The target is a bacterial STAS/SEC14 domain-containing protein, possibly just one domain of it: MYSLEETSYGYRVKLEGHLQRDDAGALLIEVRAVIRPRGAAFAVLMDLRSSRALPAETQDILRAAIVHFKTAGMERNACILDSAIAALQARRLAREAGVAAGTRTIDVSNQPDWERVALDWLVRAIDPDLN

The starting binder is an antibody Fv, with heavy and light variable domains: VH: QVQLQQSGPGLVKPSGTLSLTCAVSGASIGSSDHFSWVRQSPGRGLEWIGGIYSVGFAYYSPSLKSRVTMSVDQPKNQFSLHLTSVTAADTAVYYCARFDFYSLYWGQGTLVTVSS VL: DIQLTQSPSSLSVSVGDRVTITCRASQAINNDLAWYQQKPGKAPKLLLYAADKLESGVPSRFSGSGSGTDFTLTISSLQPEDFATYYCQHSSRGIFFGGGTKVEIK

Predicted structure:
Amino acid sequence: MYSLEETSYGYRVKLEGHLQRDDAGALLIEVRAVIRPRGAAFAVLMDLRSSRALPAETQDILRAAIVHFKTAGMERNACILDSAIAALQARRLAREAGVAAGTRTIDVSNQPDWERVALDWLVRAIDPDLN
Amino acid sequence: QVQLQQSGPGLVKPSGTLSLTCAVSGASIGSSDHFSWVRQSPGRGLEWIGGIYSVGFAYYSPSLKSRVTMSVDQPKNQFSLHLTSVTAADTAVYYCARFDFYSLYWGQGTLVTVSS
Amino acid sequence: DIQLTQSPSSLSVSVGDRVTITCRASQAINNDLAWYQQKPGKAPKLLLYAADKLESGVPSRFSGSGSGTDFTLTISSLQPEDFATYYCQHSSRGIFFGGGTKVEIK
């Protein structure tokens, strides 16, 4: 299951449970339908805390959705997750989609103020990795 | 330099299947690449048929969804269109294109005539 | 579903004329509009994207304006190579084209 909503800085995506190929495809189409080239940069919060490990084909479809965000003007994104394995997967997808420089992973298990850290990155470009 | 080269038969019998292939050169088809088929009937404008991501996920125009199938062959650097149960209304020039939100790269076009 | 309505459907004009073509979207699409030129027997060629941004190599006599639902392509001084059909286009769940505007010699 997924959700996509517009925010003041851009968009928020939430993934829950075992995201199947068809669910990832539906998200990809919704991203294409909702996300527009704006001429101005925007940011994306990826809430992955309730997500399970993704199969390779699901990851490939999500990579295509990330490219739509990039092409539309996504400058920064923050991936909110709860394990080192999820962080490695998110970083690999970001690298493969060509958005690694603007992507930060925040593991909530070791960052209790994760929301402030995420918004500082998304809105103000305050890099959590440079602490 | 990216180029798209189309191939496939230009004549199809009514109730048959229209099959076209688009070969990409100058770059490898990547996992995030998106390709579309667009057609243009005589005296009409451009009509989008459907799109496919290189990962094999396809989506189609609602008006054609029941008759259209697309596929990607990543090793061959090709993607294909199949349109079943064709009628004279499907006579058109068919283009493949690499789409993002817009398309800079188009195939050369293939006139497909549906005729007995 | 987005419907794009172009007007006029055709124009008879002379070299040097200022040409204006409009495209109206059935709902707001911000600046998510592209313009294409198509000559007979050729694939469409991208002219403008994001409503008003010129694609590399496109002459500066072409310009675009608009946002939301109403968009305009302008050719400031028509050249002989500009006789063609022009299409507007928007991408969302699918890809939508306007009906086209044929620009013909008077």

The site spans two helical stretches of the target, Arg21 to Ala33 and Asp60 to Ala72, plus a loop around Arg36 and Pro37. Binder residues carry the prefix H: or L:, and target residues have none. Numbering is sequential along each chain, not by an antibody scheme.

At the start, CDR-H2 lies across both helical stretches, CDR-H1 meets Val67, and CDR-H3 reaches Pro37, Thr71 and Ala72. The light chain touches Ile29, Ala33 and Arg36. All structures and effects on binding here are a prediction model's presumably reasonable guesses, not measurements. Each mutant is compared with the reference, the best design so far.

H:Phe57→Asp with L:Asn31→Gly scores below the starting design. H:Phe57, in CDR-H2, rests on Gly25 and Ile29, while L:Asn31, in CDR-L1, only grazes Pro37 and Arg38. A carboxylate seems a poor cover for that nonpolar patch, but the mutant has no reliable pose and the two effects cannot be separated.

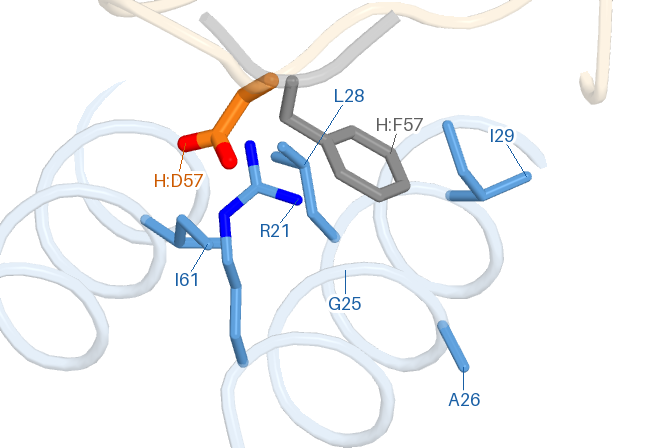
H:Phe57→Asp overlaid on the reference pose near Gly25 and Ile29, with the old side chain gray, the new one orange and target residues blue. In every panel, a dashed line is a polar contact in that particular model; the text counts only contacts that most of the models share.

H:Ser32→Tyr with H:Phe57→Pro is predicted to be damaging. H:Ser32, in CDR-H1, sits against Val67, where tyrosine may be too bulky. Proline removes the ring covering Gly25 and Ile29 and constrains the backbone. Either could matter, and the mutant's placement is too uncertain to tell.

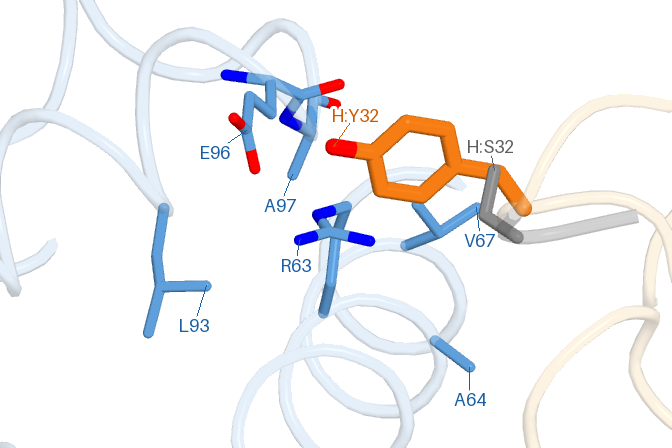
H:Ser32→Tyr overlaid on the reference pose near Arg63, Ala64 and Val67.

H:Phe57→Asp, now paired with H:Tyr102→Val, is inferior by the score. H:Tyr102, in CDR-H3, only brushes Pro37 in the reference, and no dependable pose emerges for the mutant. Suspicion falls on the aspartate, shared by two losing pairs, though it is not tested alone.

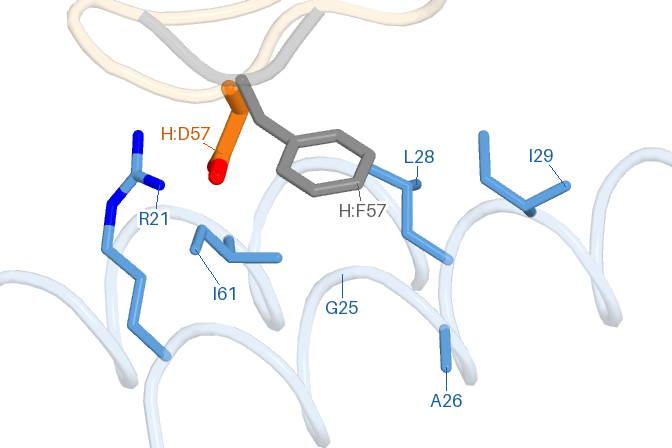
H:Phe57→Asp overlaid on the reference pose among Gly25, Leu28, Ile29 and Ile61.

With H:Phe57→Tyr alone, computed binding goes down. Tyrosine keeps the ring that lies on Gly25 and Ile29 and adds only a hydroxyl, yet the model cannot place the mutant with confidence. The contacts do not explain this result.

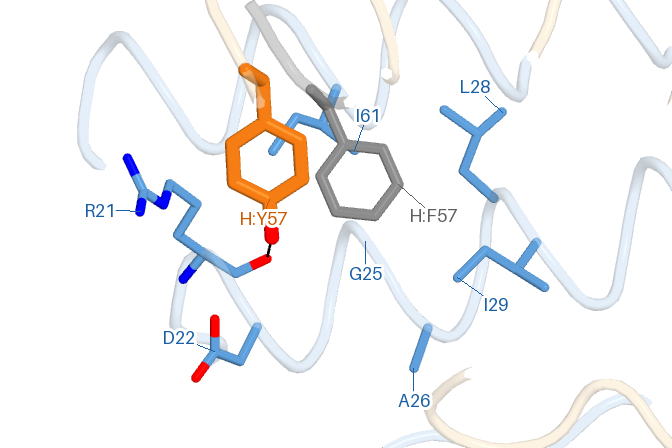
H:Phe57→Tyr beside Arg21, Asp22, Gly25 and Ile29.

H:Tyr53→Ser with L:Arg93→Tyr scores below the reference, still the starting design. H:Tyr53, in CDR-H2, lies against Leu28 and His68 and hydrogen-bonds to the latter, so serine probably leaves a gap. L:Arg93, in CDR-L3, touches Ile29 and Ala33. Without a trustworthy pose, neither mutation can be singled out.

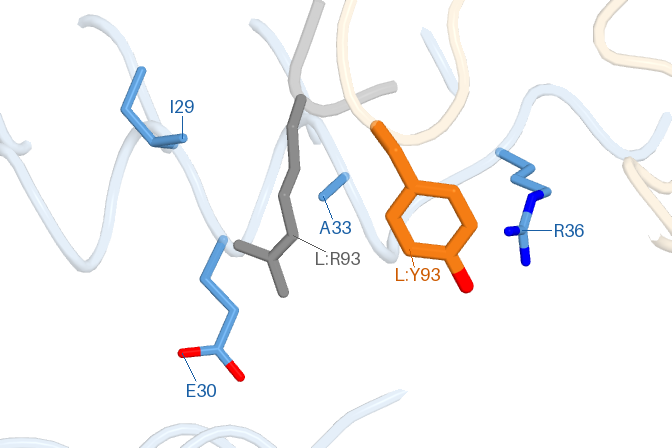
L:Arg93→Tyr overlaid on the reference pose near Ile29, Glu30 and Ala33.

H:Ser31→Ile is predicted to be advantageous and becomes the reference. This CDR-H1 serine hardly reaches Arg63, whereas isoleucine settles against Arg63, Ala64 and Val67. The larger, branched side chain probably buries nonpolar helix surface that serine leaves open. A backbone hydrogen bond also appears between H:Phe99 and Arg32.

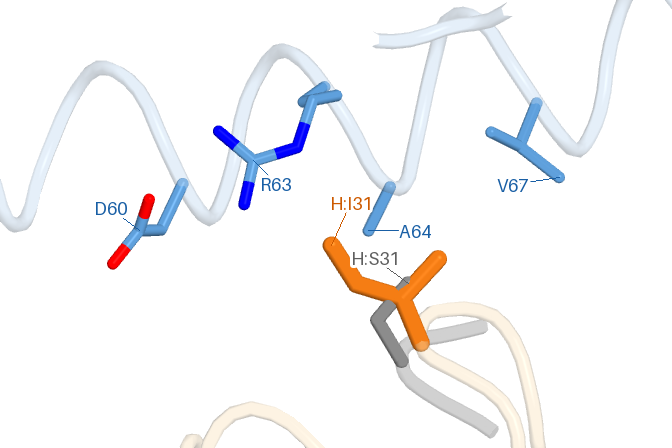
H:Ser31→Ile beside Arg63, Ala64 and Val67, with the old binder overlaid on the new pose.

H:Phe57→Arg scores far below this reference. The contact of the phenyl ring with Gly25 and Ile29 gives way to an uncertain pose. A flexible, charged chain probably covers that patch poorly, and nearby Arg21 may repel it.

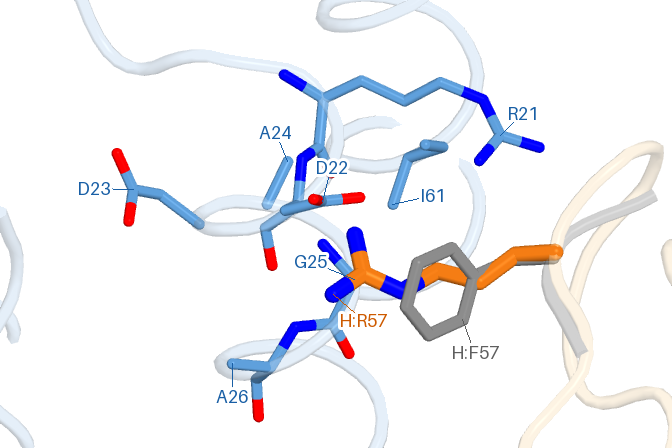
H:Phe57→Arg overlaid on the reference pose near Arg21, Asp22 and Gly25.

L:Arg93→Lys is superior by the score and is carried forward. Arginine here touches Ile29, while lysine keeps that contact and also reaches Glu30. Its slimmer tip may fit better beside the acidic residue, although no salt bridge is modelled.

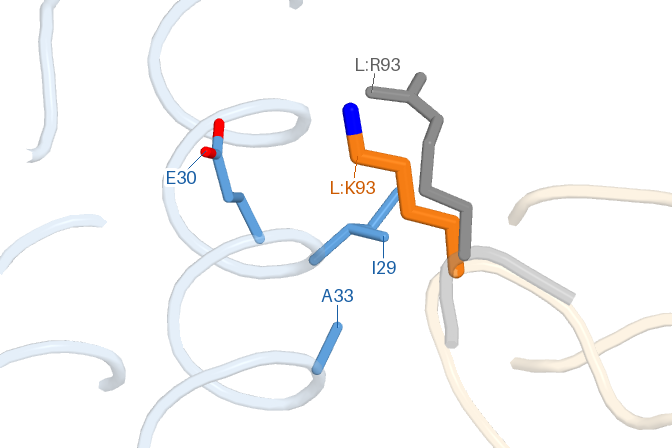
L:Arg93→Lys beside Ile29, Glu30 and Ala33.

When H:Phe57→Arg is tried with L:Lys93 in place, computed binding goes down sharply. The phenylalanine now covers Ile61 as well as Gly25 and Ile29, and the mutant again lacks a credible pose. The same result in two backgrounds suggests that arginine is a poor match for this surface.

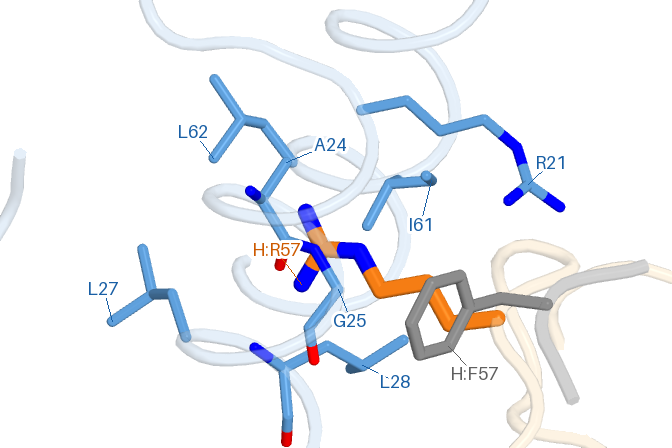
H:Phe57→Arg overlaid on the reference pose near Arg21, Gly25, Leu28 and Ile61.

H:Tyr59→Asp with L:Asp32→Gly is predicted to be severely damaging. H:Tyr59, in CDR-H2, leans on Ile29, and L:Asp32, in CDR-L1, forms salt bridges with Arg36 and Arg38. The pair puts a charge by a nonpolar residue and takes one away from a basic loop. Both are plausible costs, but the pose is unresolved and their shares are unknown.

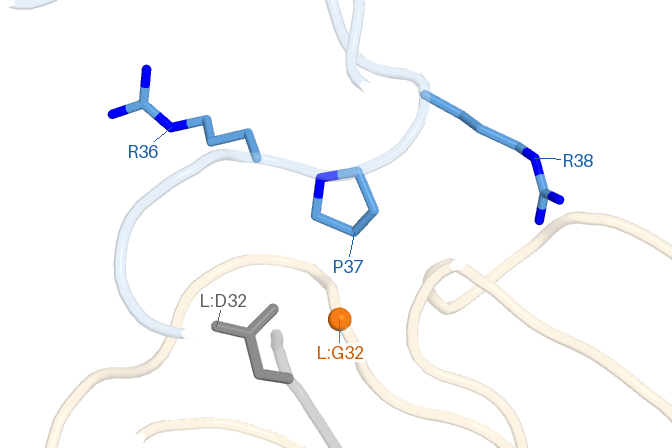
L:Asp32→Gly next to Arg36, Pro37 and Arg38.

H:Tyr53→Phe scores above the reference and replaces it. By this stage the tyrosine contacts Leu28 and Arg32 and no longer hydrogen-bonds to His68. Phenylalanine keeps both contacts and adds Ile29, while H:Ser32 gains His68. Shedding an apparently unused hydroxyl may let the ring sit more snugly among nonpolar side chains.

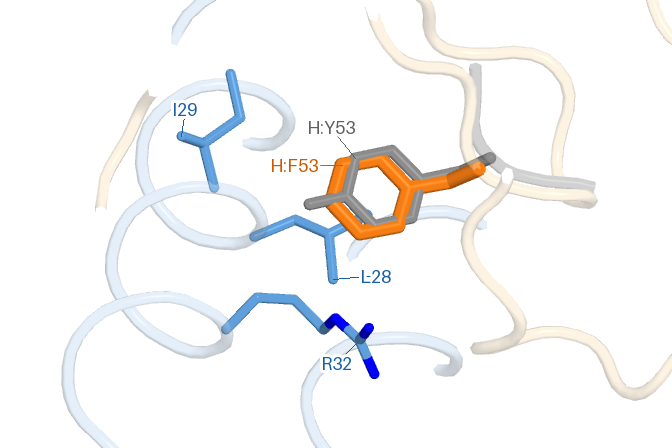
H:Tyr53→Phe against Leu28, Ile29 and Arg32.

With H:Ser32→Ala and L:Asn31→Asp, computed binding goes up, and both are kept. Alanine retains the serine's contacts with Ala64 and Val67 but not His68, and H:Ile31 loses Arg63. L:Asn31 skims Arg38, while the aspartate has no stable partner. These contacts do not account for the gain. A methyl group may suit the nonpolar helix face, or the added negative charge may attract the basic loop from a distance.

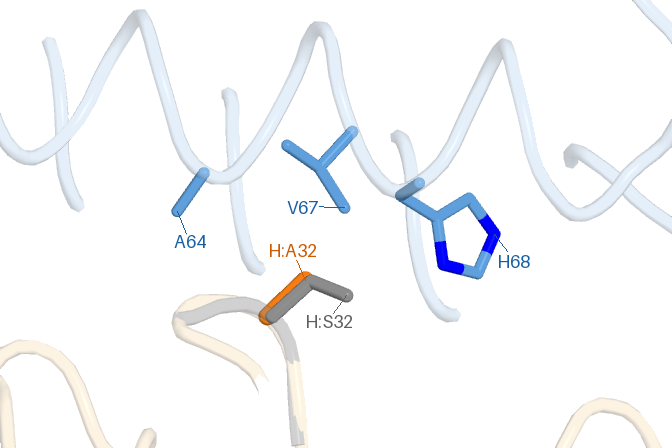
H:Ser32→Ala facing Ala64, Val67 and His68.

H:Val55→Ile with H:Phe101→Leu is inferior by the score. H:Val55, in CDR-H2, touches Asp60, Ile61 and Ala64, but isoleucine keeps only Ile61. In CDR-H3, leucine preserves the phenylalanine's backbone hydrogen bond to Arg36 and its packing with Pro37 and His68, but no longer packs against Arg36, Thr71 or Ala72. H:Ile31 regains Arg63, while H:Phe99 loses its hydrogen bond to Arg32. Both substitutions cover less of the target, so either may contribute.

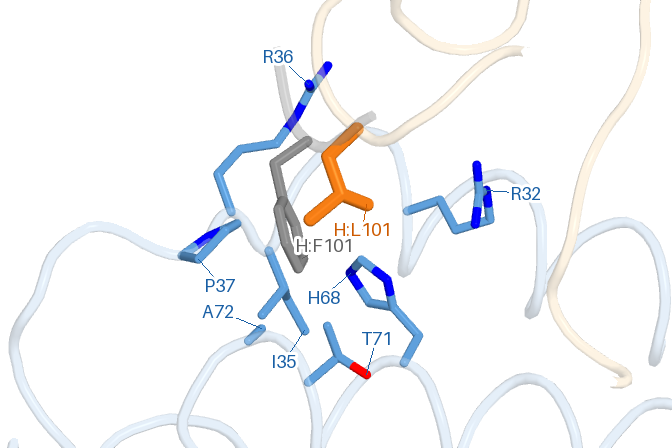
H:Phe101→Leu among Arg36, Pro37, His68, Thr71 and Ala72.

H:Phe57→Tyr with H:Phe99→Leu is predicted to be advantageous, and the pair enters the reference. H:Phe57 by now lies on Arg21 and Gly25. Tyrosine adds Asp22 and Ile61 and hydrogen-bonds to Asp22. In CDR-H3, H:Leu99 stays against Arg32 but loses the backbone hydrogen bond, while L:Ser92 gains one to that arginine and H:Ile31 touches Arg63 again.

The new bond to Asp22 is a tempting explanation, but the same tyrosine scores below the starting design when introduced alone. Its value may depend on the intervening mutations or on H:Leu99, or the leucine may supply the gain itself.

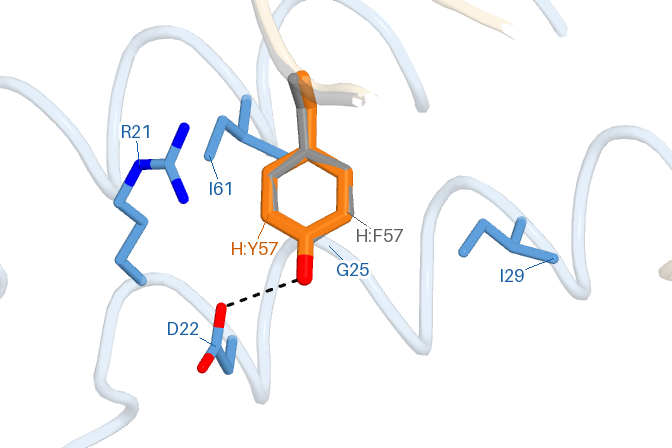
H:Phe57→Tyr beside Arg21, Asp22, Gly25 and Ile61.

H:Phe53→Glu scores far below the reference. Glutamate forms a salt bridge with Arg32 and a hydrogen bond to His68, but gives up the ring's contacts with Leu28 and Ile29. The pose shifts, with H:Ile31 losing Val67 and H:Ala32 losing Ala64 and His68, a contact it had recovered. The new polar bonds apparently cannot repay the lost nonpolar packing.

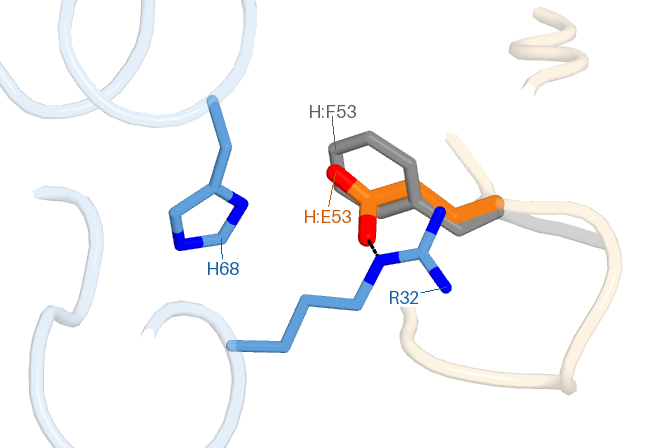
H:Phe53→Glu near Arg32 and His68, with the old binder overlaid on the new pose.

The best design overall carries H:Ser31→Ile, H:Ser32→Ala, H:Tyr53→Phe, H:Phe57→Tyr, H:Phe99→Leu, L:Asn31→Asp and L:Arg93→Lys. It scores far above the start and has a confidently predicted interface.

Its sequence is: VH: QVQLQQSGPGLVKPSGTLSLTCAVSGASIGIADHFSWVRQSPGRGLEWIGGIFSVGYAYYSPSLKSRVTMSVDQPKNQFSLHLTSVTAADTAVYYCARLDFYSLYWGQGTLVTVSS VL: DIQLTQSPSSLSVSVGDRVTITCRASQAINDDLAWYQQKPGKAPKLLLYAADKLESGVPSRFSGSGSGTDFTLTISSLQPEDFATYYCQHSSKGIFFGGGTKVEIK

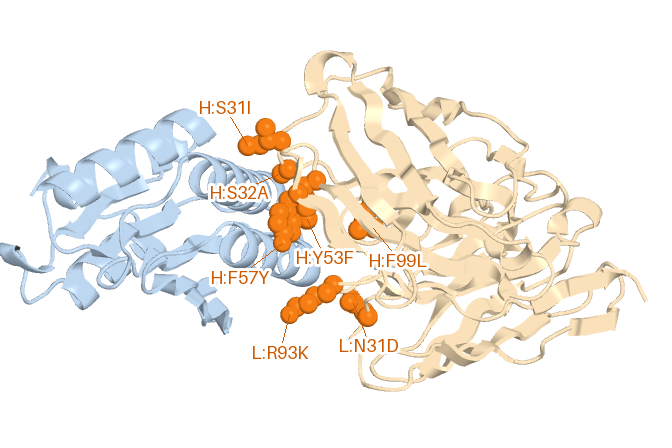
The whole final complex, with the target pale blue, the binder pale orange and side chains that differ from the start as orange spheres.

For this target, the predictions favor nonpolar cover over the helices and polar partners around it. The clearest preferences, each isolated by a single mutation, are H:Ile31 against Arg63, Ala64 and Val67, H:Phe53 against Leu28, Ile29 and Arg32, and L:Lys93 beside Ile29 and Glu30. Position H:57 appears to need an aromatic ring over Gly25, with the choice of phenylalanine or tyrosine depending on the rest of the binder.

Evidence from paired mutations is less direct. It favors a small residue at H:32, valine at H:55, aromatic rings at H:59 by Ile29 and at H:101 between Pro37 and Ala72, and an acid at L:32 facing Arg36. H:Leu99 and L:Asp31 are compatible with the best score, but their own contributions are unknown.

The predictions argue most strongly against replacing the rings at H:53 and H:57 with charged side chains, even when the charge finds a partner, as glutamate does with Arg32.